How does a binder grip a surface where greasy and polar groups lie side by side? This site on the Escherichia coli acyl-coenzyme A thioesterase PaaI has aromatic residues on a helix beside strands that mix aliphatic, hydroxyl-bearing and acidic side chains. Covering hydrocarbon is generally favorable, but polar groups stripped of water need new partners.

Target sequence: SHKAWQNAHAMYENDACAKALGIDIISMDEGFAVVTMTVTAQMLNGHQSCHGGQLFSLADTAFAYACNSQGLAAVASACTIDFLRPGFAGDTLTATAQVRHQGKQTGVYDIEIVNQQQKTVALFRGKSHRIGGTITGEA

Starting nanobody: QLQLVESGGGLVQAGGSMRLSCAASGTLDIALMGWHRQAPGKQRELVAKIGPFNIQYDDSVKGRFTISRDNTKNTVYLQMNSLKVEDTAVYYCAAITAEIPYLTYWGQGTQVTVSS

Here is the predicted structure of the unmutated complex.
């Protein structure tokens, strides 16, 4: 939706983490975000696969854009991640975030990371907490 | 379906410049385009990508290569300046679609050879 994209633009402007990781947003709707990242050599752990922290950051970014997509400012209160397949340098990873439940103050979102072969790399669940105020400053 | 056709590759002397183009055709909307390269005996690696919010370059090409995109033509360009022998590789155009399942499509590749 137009509002979801407006909120994404406002958030991305100052998102130093997403910019540094090369994360881009390729789809937005209410309670929904799709982001993508290419695994670089600097993201690899000692086993030459994508560091779990980088996978967490990708999923958390998708989660953040999804839970803020309606304009009410929200932060993560709890997250869990399951690592199912390694990512490798050169992989294009896509994280899709979908709302499962949105109450007045808290929400639950599922995020799946897939690689360029559409194989699941990680599953992530985030719990959001609305902190008051809006993303754009407009009510 | 999406087809990607690269052009502009060839032989160039070190220190020279070259511009690659990749035109996308088909019925799918494109969210992000980019260039990867594969030198003999090496794995394919990201060179540059351009999306709705971000432009990213590999550290080895930063300051020498420039990616740009003409959304009206669904075409991505890679301007390569100050070429080095180490830039010799097959360069592949890539595109990620804007629709589920957000597939990555690849071109057939174009050879870039930098001679000393």
């Amino acid at each position: 939706s137009h509002k979801a994209w407006q909120n994404a633009h406002a958030m991305y402007e100052n998102d130093a983490c997403a910019k540094a990781l090369g994360i881009d947003i390729i789809s937005m709707d209410e309670g929904f975000a799709v982001v993508t990242m290419t695994v670089t050599a600097q993201m690899l752990n000692g086993h030459q696969s994508c560091h779990g922290g980088q996978l967490f950051s990708l999923a958390d970014t998708a989660f953040a854009y999804a839970c803020n997509s309606q304009g009410l400012a929200a932060v993560a209160s709890a997250c869990t991640i399951d690592f199912l397949r390694p990512g490798f340098a050169g992989d294009t990873l896509t994280a899709t975030a979908q709302v499962r439940h949105q109450g007045k103050q808290t929400g639950v979102y599922d995020i799946e990371i897939v690689n360029q072969q559409q194989k699941t790399v990680a599953l992530f669940r985030g719990k959001s907490h609305r902190i008051g105020g809006t993303i754009t400053g407009e009510a | 379906q999406l087809q990607l056709v690269e052009s502009g590759g060839g032989l160039v002397q070190a220190g020279g410049s070259m511009r690659l183009s990749c035109a996308a055709s088909g019925t799918l909307d494109i969210a992000l385009m980019g260039w990867h390269r594969q030198a003999p005996g090496k794995q394919r690696e990201l060179v540059a990508k351009i999306g709705p919010f971000n432009i990213q370059y590999d550290d080895s090409v930063k300051g020498r290569f420039t990616i740009s995109r003409d959304n009206t033509k669904n075409t991505v360009y890679l301007q390569m300046n100050s070429l080095k022998v180490e830039d010799t590789a097959v360069y592949y155009c890539a595109a990620i679609t804007a629709e589920i399942p957000y597939l990555t499509y690849w071109g057939q590749g174009t050879q870039v050879t930098v001679s000393s």

Numbering runs sequentially along each chain, without an antibody scheme. All structures, and all verdicts on whether binding rises, falls or holds, are computed rather than measured. Replacements are always in the binder.

## Design 1: K49S

In CDR2, binder K49 hydrogen-bonds to the backbone of target G22. What happens with the shorter serine of K49S?

Result: The ranking hardly moves, and the starting nanobody remains the working design. Serine has no steady partner, and binder N54 loses contacts, including its hydrogen bond to target Y12. New contacts with target D24, S27 and T92 may compensate.

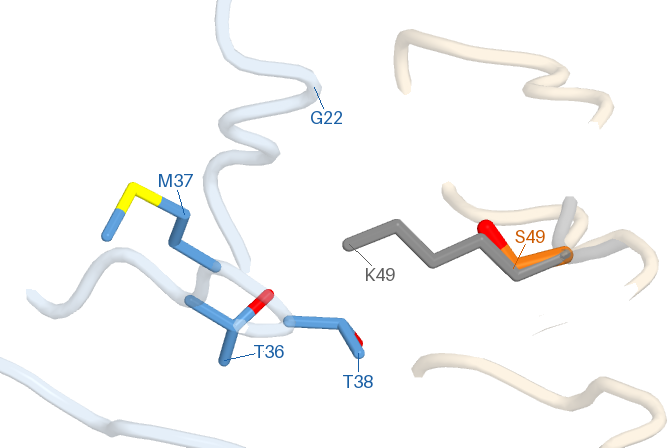
K49S near target G22, T36, M37 and T38, with the old side chain gray, the new orange and target residues blue. In every panel, a dashed line is a polar contact in that particular model; the text counts only contacts that most of the models share.

## Design 2: A31V/F53Y

Binder A31 touches target I26, while binder F53 nestles among target W5, A8, H9, Y12 and I25. How does A31V/F53Y fare?

Result: It ranks far lower and is dropped. No reliable pose emerges, so contacts cannot explain why.

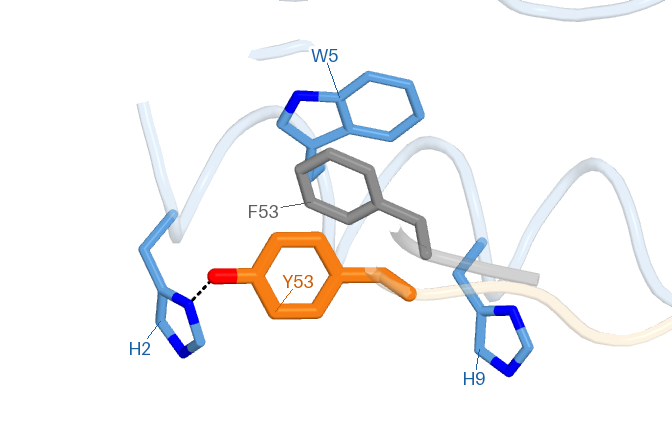
F53Y near target H2, W5 and H9, with the old binder laid onto the new pose.

## Design 3: P52I

Binder P52 only grazes target D24 and I25. What does P52I do?

Result: Predicted affinity increases slightly, making this the working design. Isoleucine reaches target W5, plausibly covering part of its nonpolar ring. Binder K49 gains a salt bridge to target D24, though the loss of CDR2 backbone hydrogen bonds to that aspartate may limit the benefit.

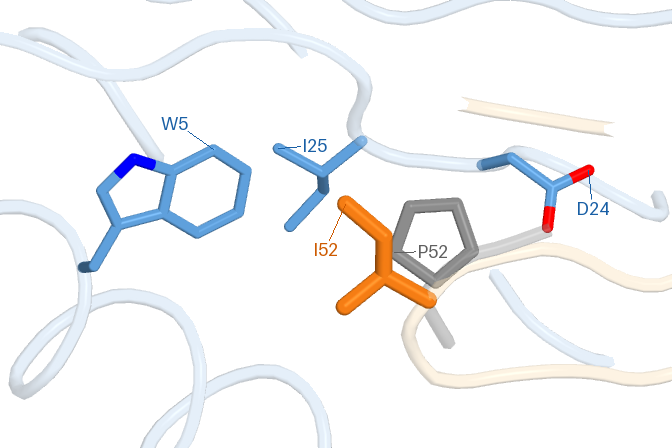
P52I beside target W5, D24 and I25.

## Design 4: Q56N/T104P

Binder Q56 brushes target L21, G22 and T40, and T104 in CDR3 brushes target T92. What follows from Q56N/T104P?

Result: The design ranks higher, and both replacements are kept. N56 stays peripheral, while P104 rests against target T92 and Q116. Binder L32 and I96 also settle onto target I26. Proline may add packing and stiffen the loop, but neither replacement is tested alone.

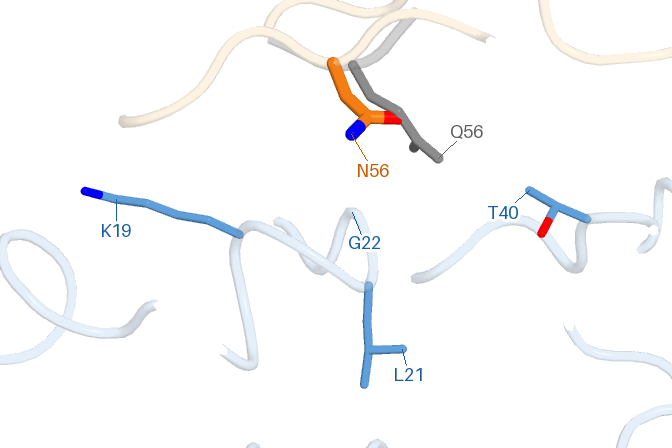
Q56N near target K19, L21, G22 and T40.

## Design 5: A31L/I96V

Binder A31 and I96 both contact target I26, and I96 also meets target T36. What if A31L/I96V enlarges one and trims the other?

Result: Predicted affinity decreases sharply, and the pair is discarded. L31 still contacts target I26, but V96 scarcely reaches it and binder L32 loses its packing there. Crowding, lost reach or both may loosen this nonpolar cluster.

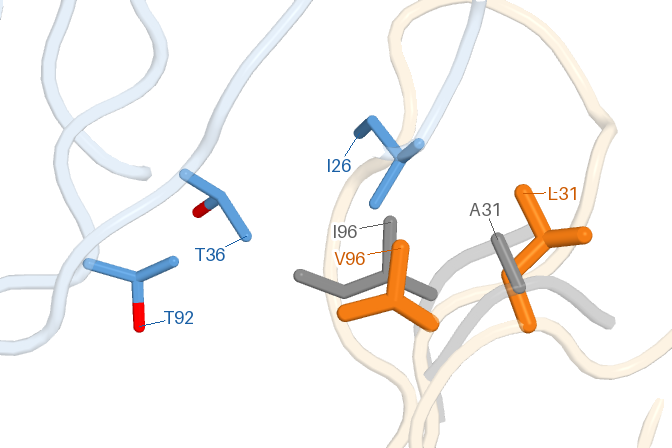
A31L/I96V with target I26, T36 and T92.

## Design 6: L28F

Binder L28, in CDR1, has no lasting contact with the target. Does L28F change anything?

Result: The rank is essentially unchanged, and leucine stays. Phenylalanine finds no partner either, suggesting that this position lies outside the interface.

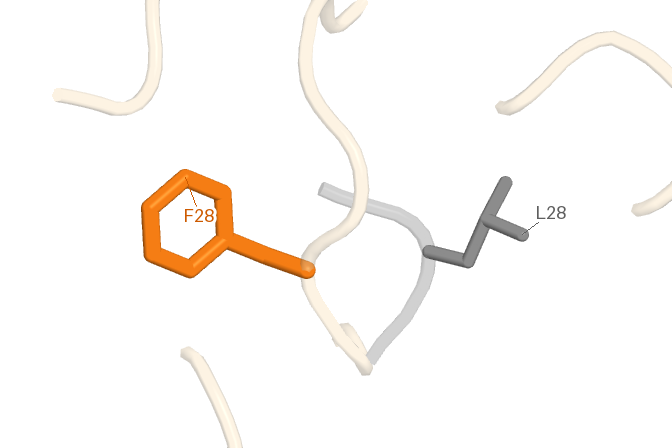
L28F, with no target residue close enough to draw.

## Design 7: I100P/L103V

Binder I100 makes no steady target contact, while binder L103 lies against target Q116 and Q118. How does I100P/L103V compare?

Result: The pair is predicted to stabilize the complex and joins the working design. P100 has no steady partner, V103 retains only target Q116, and binder Y102 gains a backbone hydrogen bond to target T94. A more suitable CDR3 shape could be responsible.

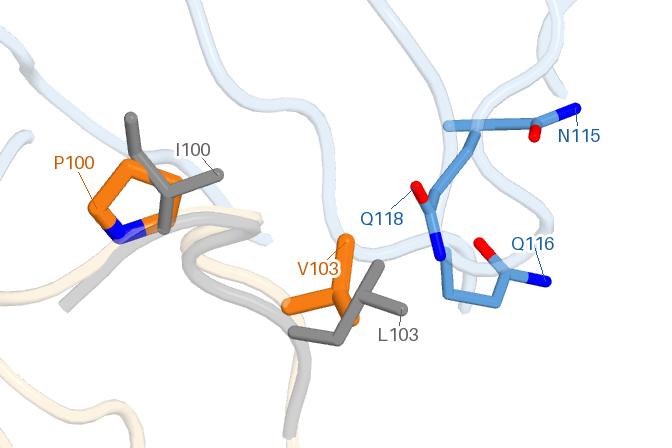
I100P/L103V near target N115, Q116 and Q118.

## Design 8: N54Y/P101L

Binder N54 touches and hydrogen-bonds to target Y12, and binder P101 leans on target Q118. What comes of N54Y/P101L?

Result: It ranks much worse and is set aside. The modelled pose is too uncertain to reveal which replacement is responsible.

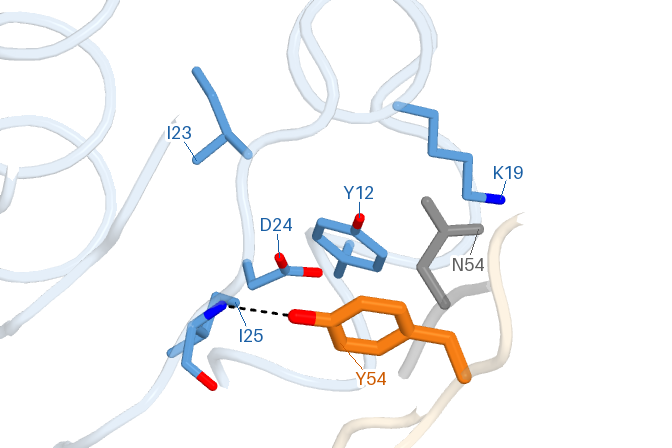
N54Y with target Y12, K19, I23, D24 and I25.

## Design 9: L32H/F53K

Binder L32 covers target D24 and I26, while binder F53 sits between the target's W5–Y12 helical stretch and I25. What is the effect of L32H/F53K?

Result: The pair is predicted to destabilize the complex greatly and is rejected. H32 only skims the surface, and K53 retains just target H9. Polar side chains probably suit these largely nonpolar contacts poorly, despite new hydrogen bonds nearby.

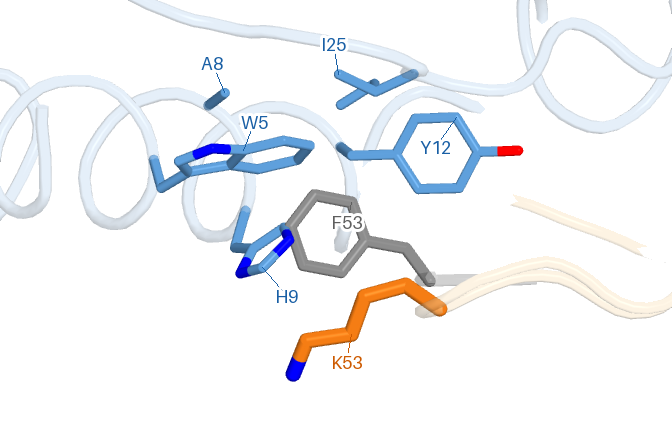
F53K with target W5, A8, H9, Y12 and I25.

## Design 10: I52F/A98P

Binder I52 contacts target W5, and binder A98 lightly touches target I26 and S27. Where does I52F/A98P rank?

Result: About level, so the working design stands. Each new residue keeps its predecessor's contacts, suggesting that target W5 accepts either an aliphatic or an aromatic neighbor.

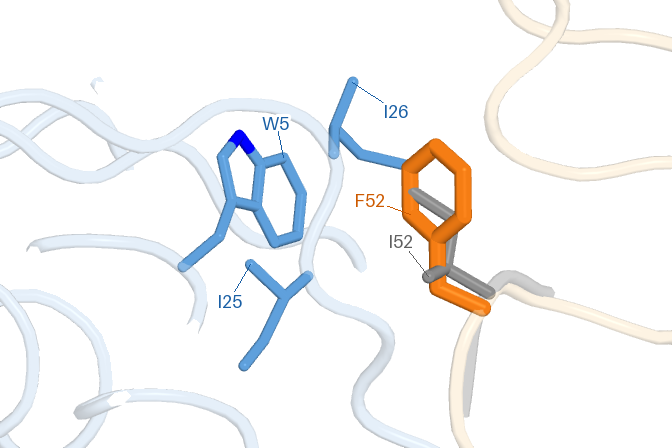
I52F beside target W5, I25 and I26.

## Design 11: Y102F/P104T

Binder Y102 lies across target I26, S27 and V34, with a backbone hydrogen bond to target T94. Binder P104 meets target T92. What does Y102F/P104T bring?

Result: Predicted affinity decreases, and neither replacement is kept. F102 preserves the ring packing without the hydrogen bond, T104 hardly reaches target T92, and CDR3 loses packing against target T36, Q116 and Q118. The loop may sit less snugly overall.

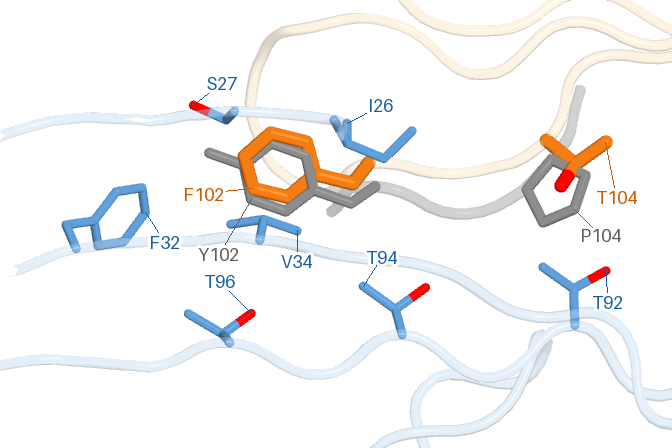
Y102F/P104T with target residues including I26, S27, V34, T92 and T94.

## Design 12: N54R/P104T

With binder N54 hydrogen-bonded to target Y12 and binder P104 against target T92, how does N54R/P104T perform?

Result: It ranks far worse and is not adopted. R54 touches target Y12 without the hydrogen bond and brings its positive charge close to target K19. Repulsion may add to the cost of weaker packing at target T92.

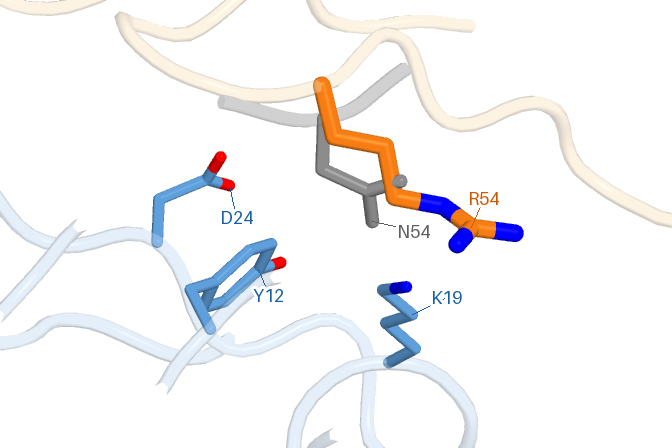
N54R near target Y12, K19 and D24.

## Design 13: F53L

The ring of binder F53 spans target W5, A8, H9, Y12 and I25. What happens with F53L alone?

Result: The design ranks lower, so phenylalanine stays. Leucine holds only target H9 and Y12. Being nonpolar is apparently not enough, and the broad ring probably fills this space better.

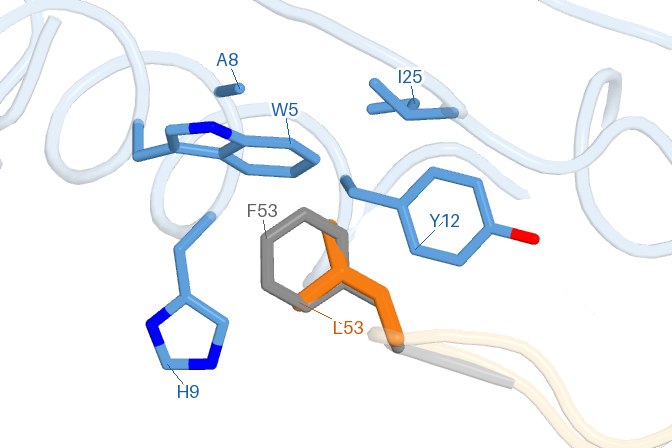
F53L with target W5, A8, H9, Y12 and I25.

## Design 14: N54R/V103P

Binder N54 engages target Y12, and binder V103 touches target Q116. What does N54R/V103P do?

Result: Predicted affinity decreases, leaving the working design in place. R54 trades the hydrogen bond to target Y12 for one to the backbone of target K19. P103 merely grazes target Q118, and binder P104 shifts from target T92 to Q116. Either loop could account for the decline.

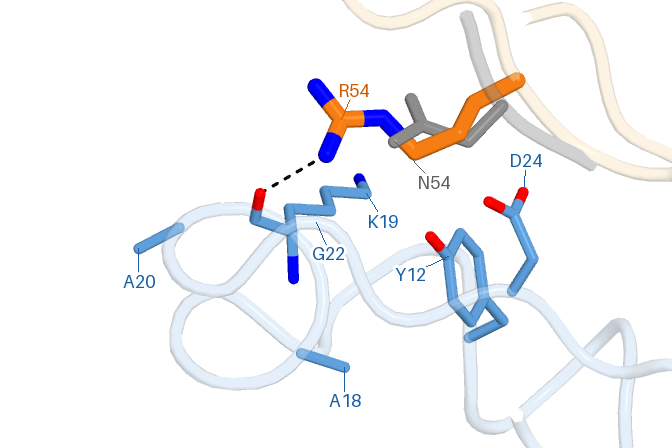
N54R with target Y12, A18, K19, A20, G22 and D24.

## Design 15: T97V/V103L

Binder T97 skims target I26, while binder V103 rests on target Q116. How does T97V/V103L turn out?

Result: Predicted affinity holds about steady, and the pair is not carried forward. V97 stays marginal, and L103 adds target Q118, perhaps offsetting losses elsewhere, including the backbone hydrogen bond to target T94.

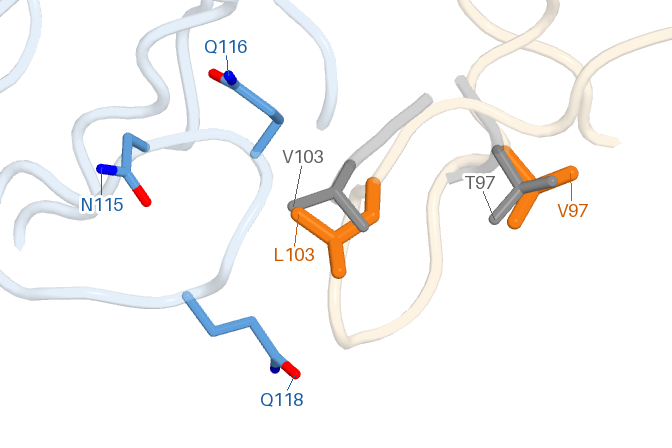
T97V/V103L near target N115, Q116 and Q118.

## What does this target want?

The best design overall is design 7, which carries P52I/Q56N/I100P/L103V/T104P and ranks far higher than the start, with a confidently predicted interface.

Final sequence: QLQLVESGGGLVQAGGSMRLSCAASGTLDIALMGWHRQAPGKQRELVAKIGIFNINYDDSVKGRFTISRDNTKNTVYLQMNSLKVEDTAVYYCAAITAEPPYVPYWGQGTQVTVSS

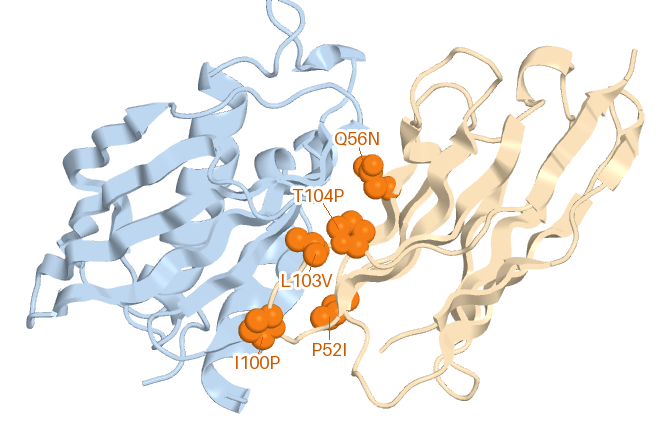
The final complex, with the target pale blue, the binder pale orange and side chains that differ from the start as orange spheres.

In CDR2, the predictions favor phenylalanine at 53 against the target helix, isoleucine or phenylalanine at 52 on target W5, and a compact asparagine at 54 beside target Y12. Binder K49 pairs with target D24, although serine is tolerated in the starting design.

On the strands, they favor surrounding target I26 with binder A31, L32, I96 and Y102, while framework L46 covers target T38. The preferred CDR3 has prolines at 100, 101 and 104, the latter two against target Q118 and T92, and valine or leucine at 103 beside target Q116.

The predictions argue most directly against shrinking binder F53 to leucine. With less certainty, because these replacements come in pairs, they also disfavor extra bulk at binder positions 31 and 54, more polar side chains at 32 and 53, a shorter one at 96, and giving up proline at 101 or 104.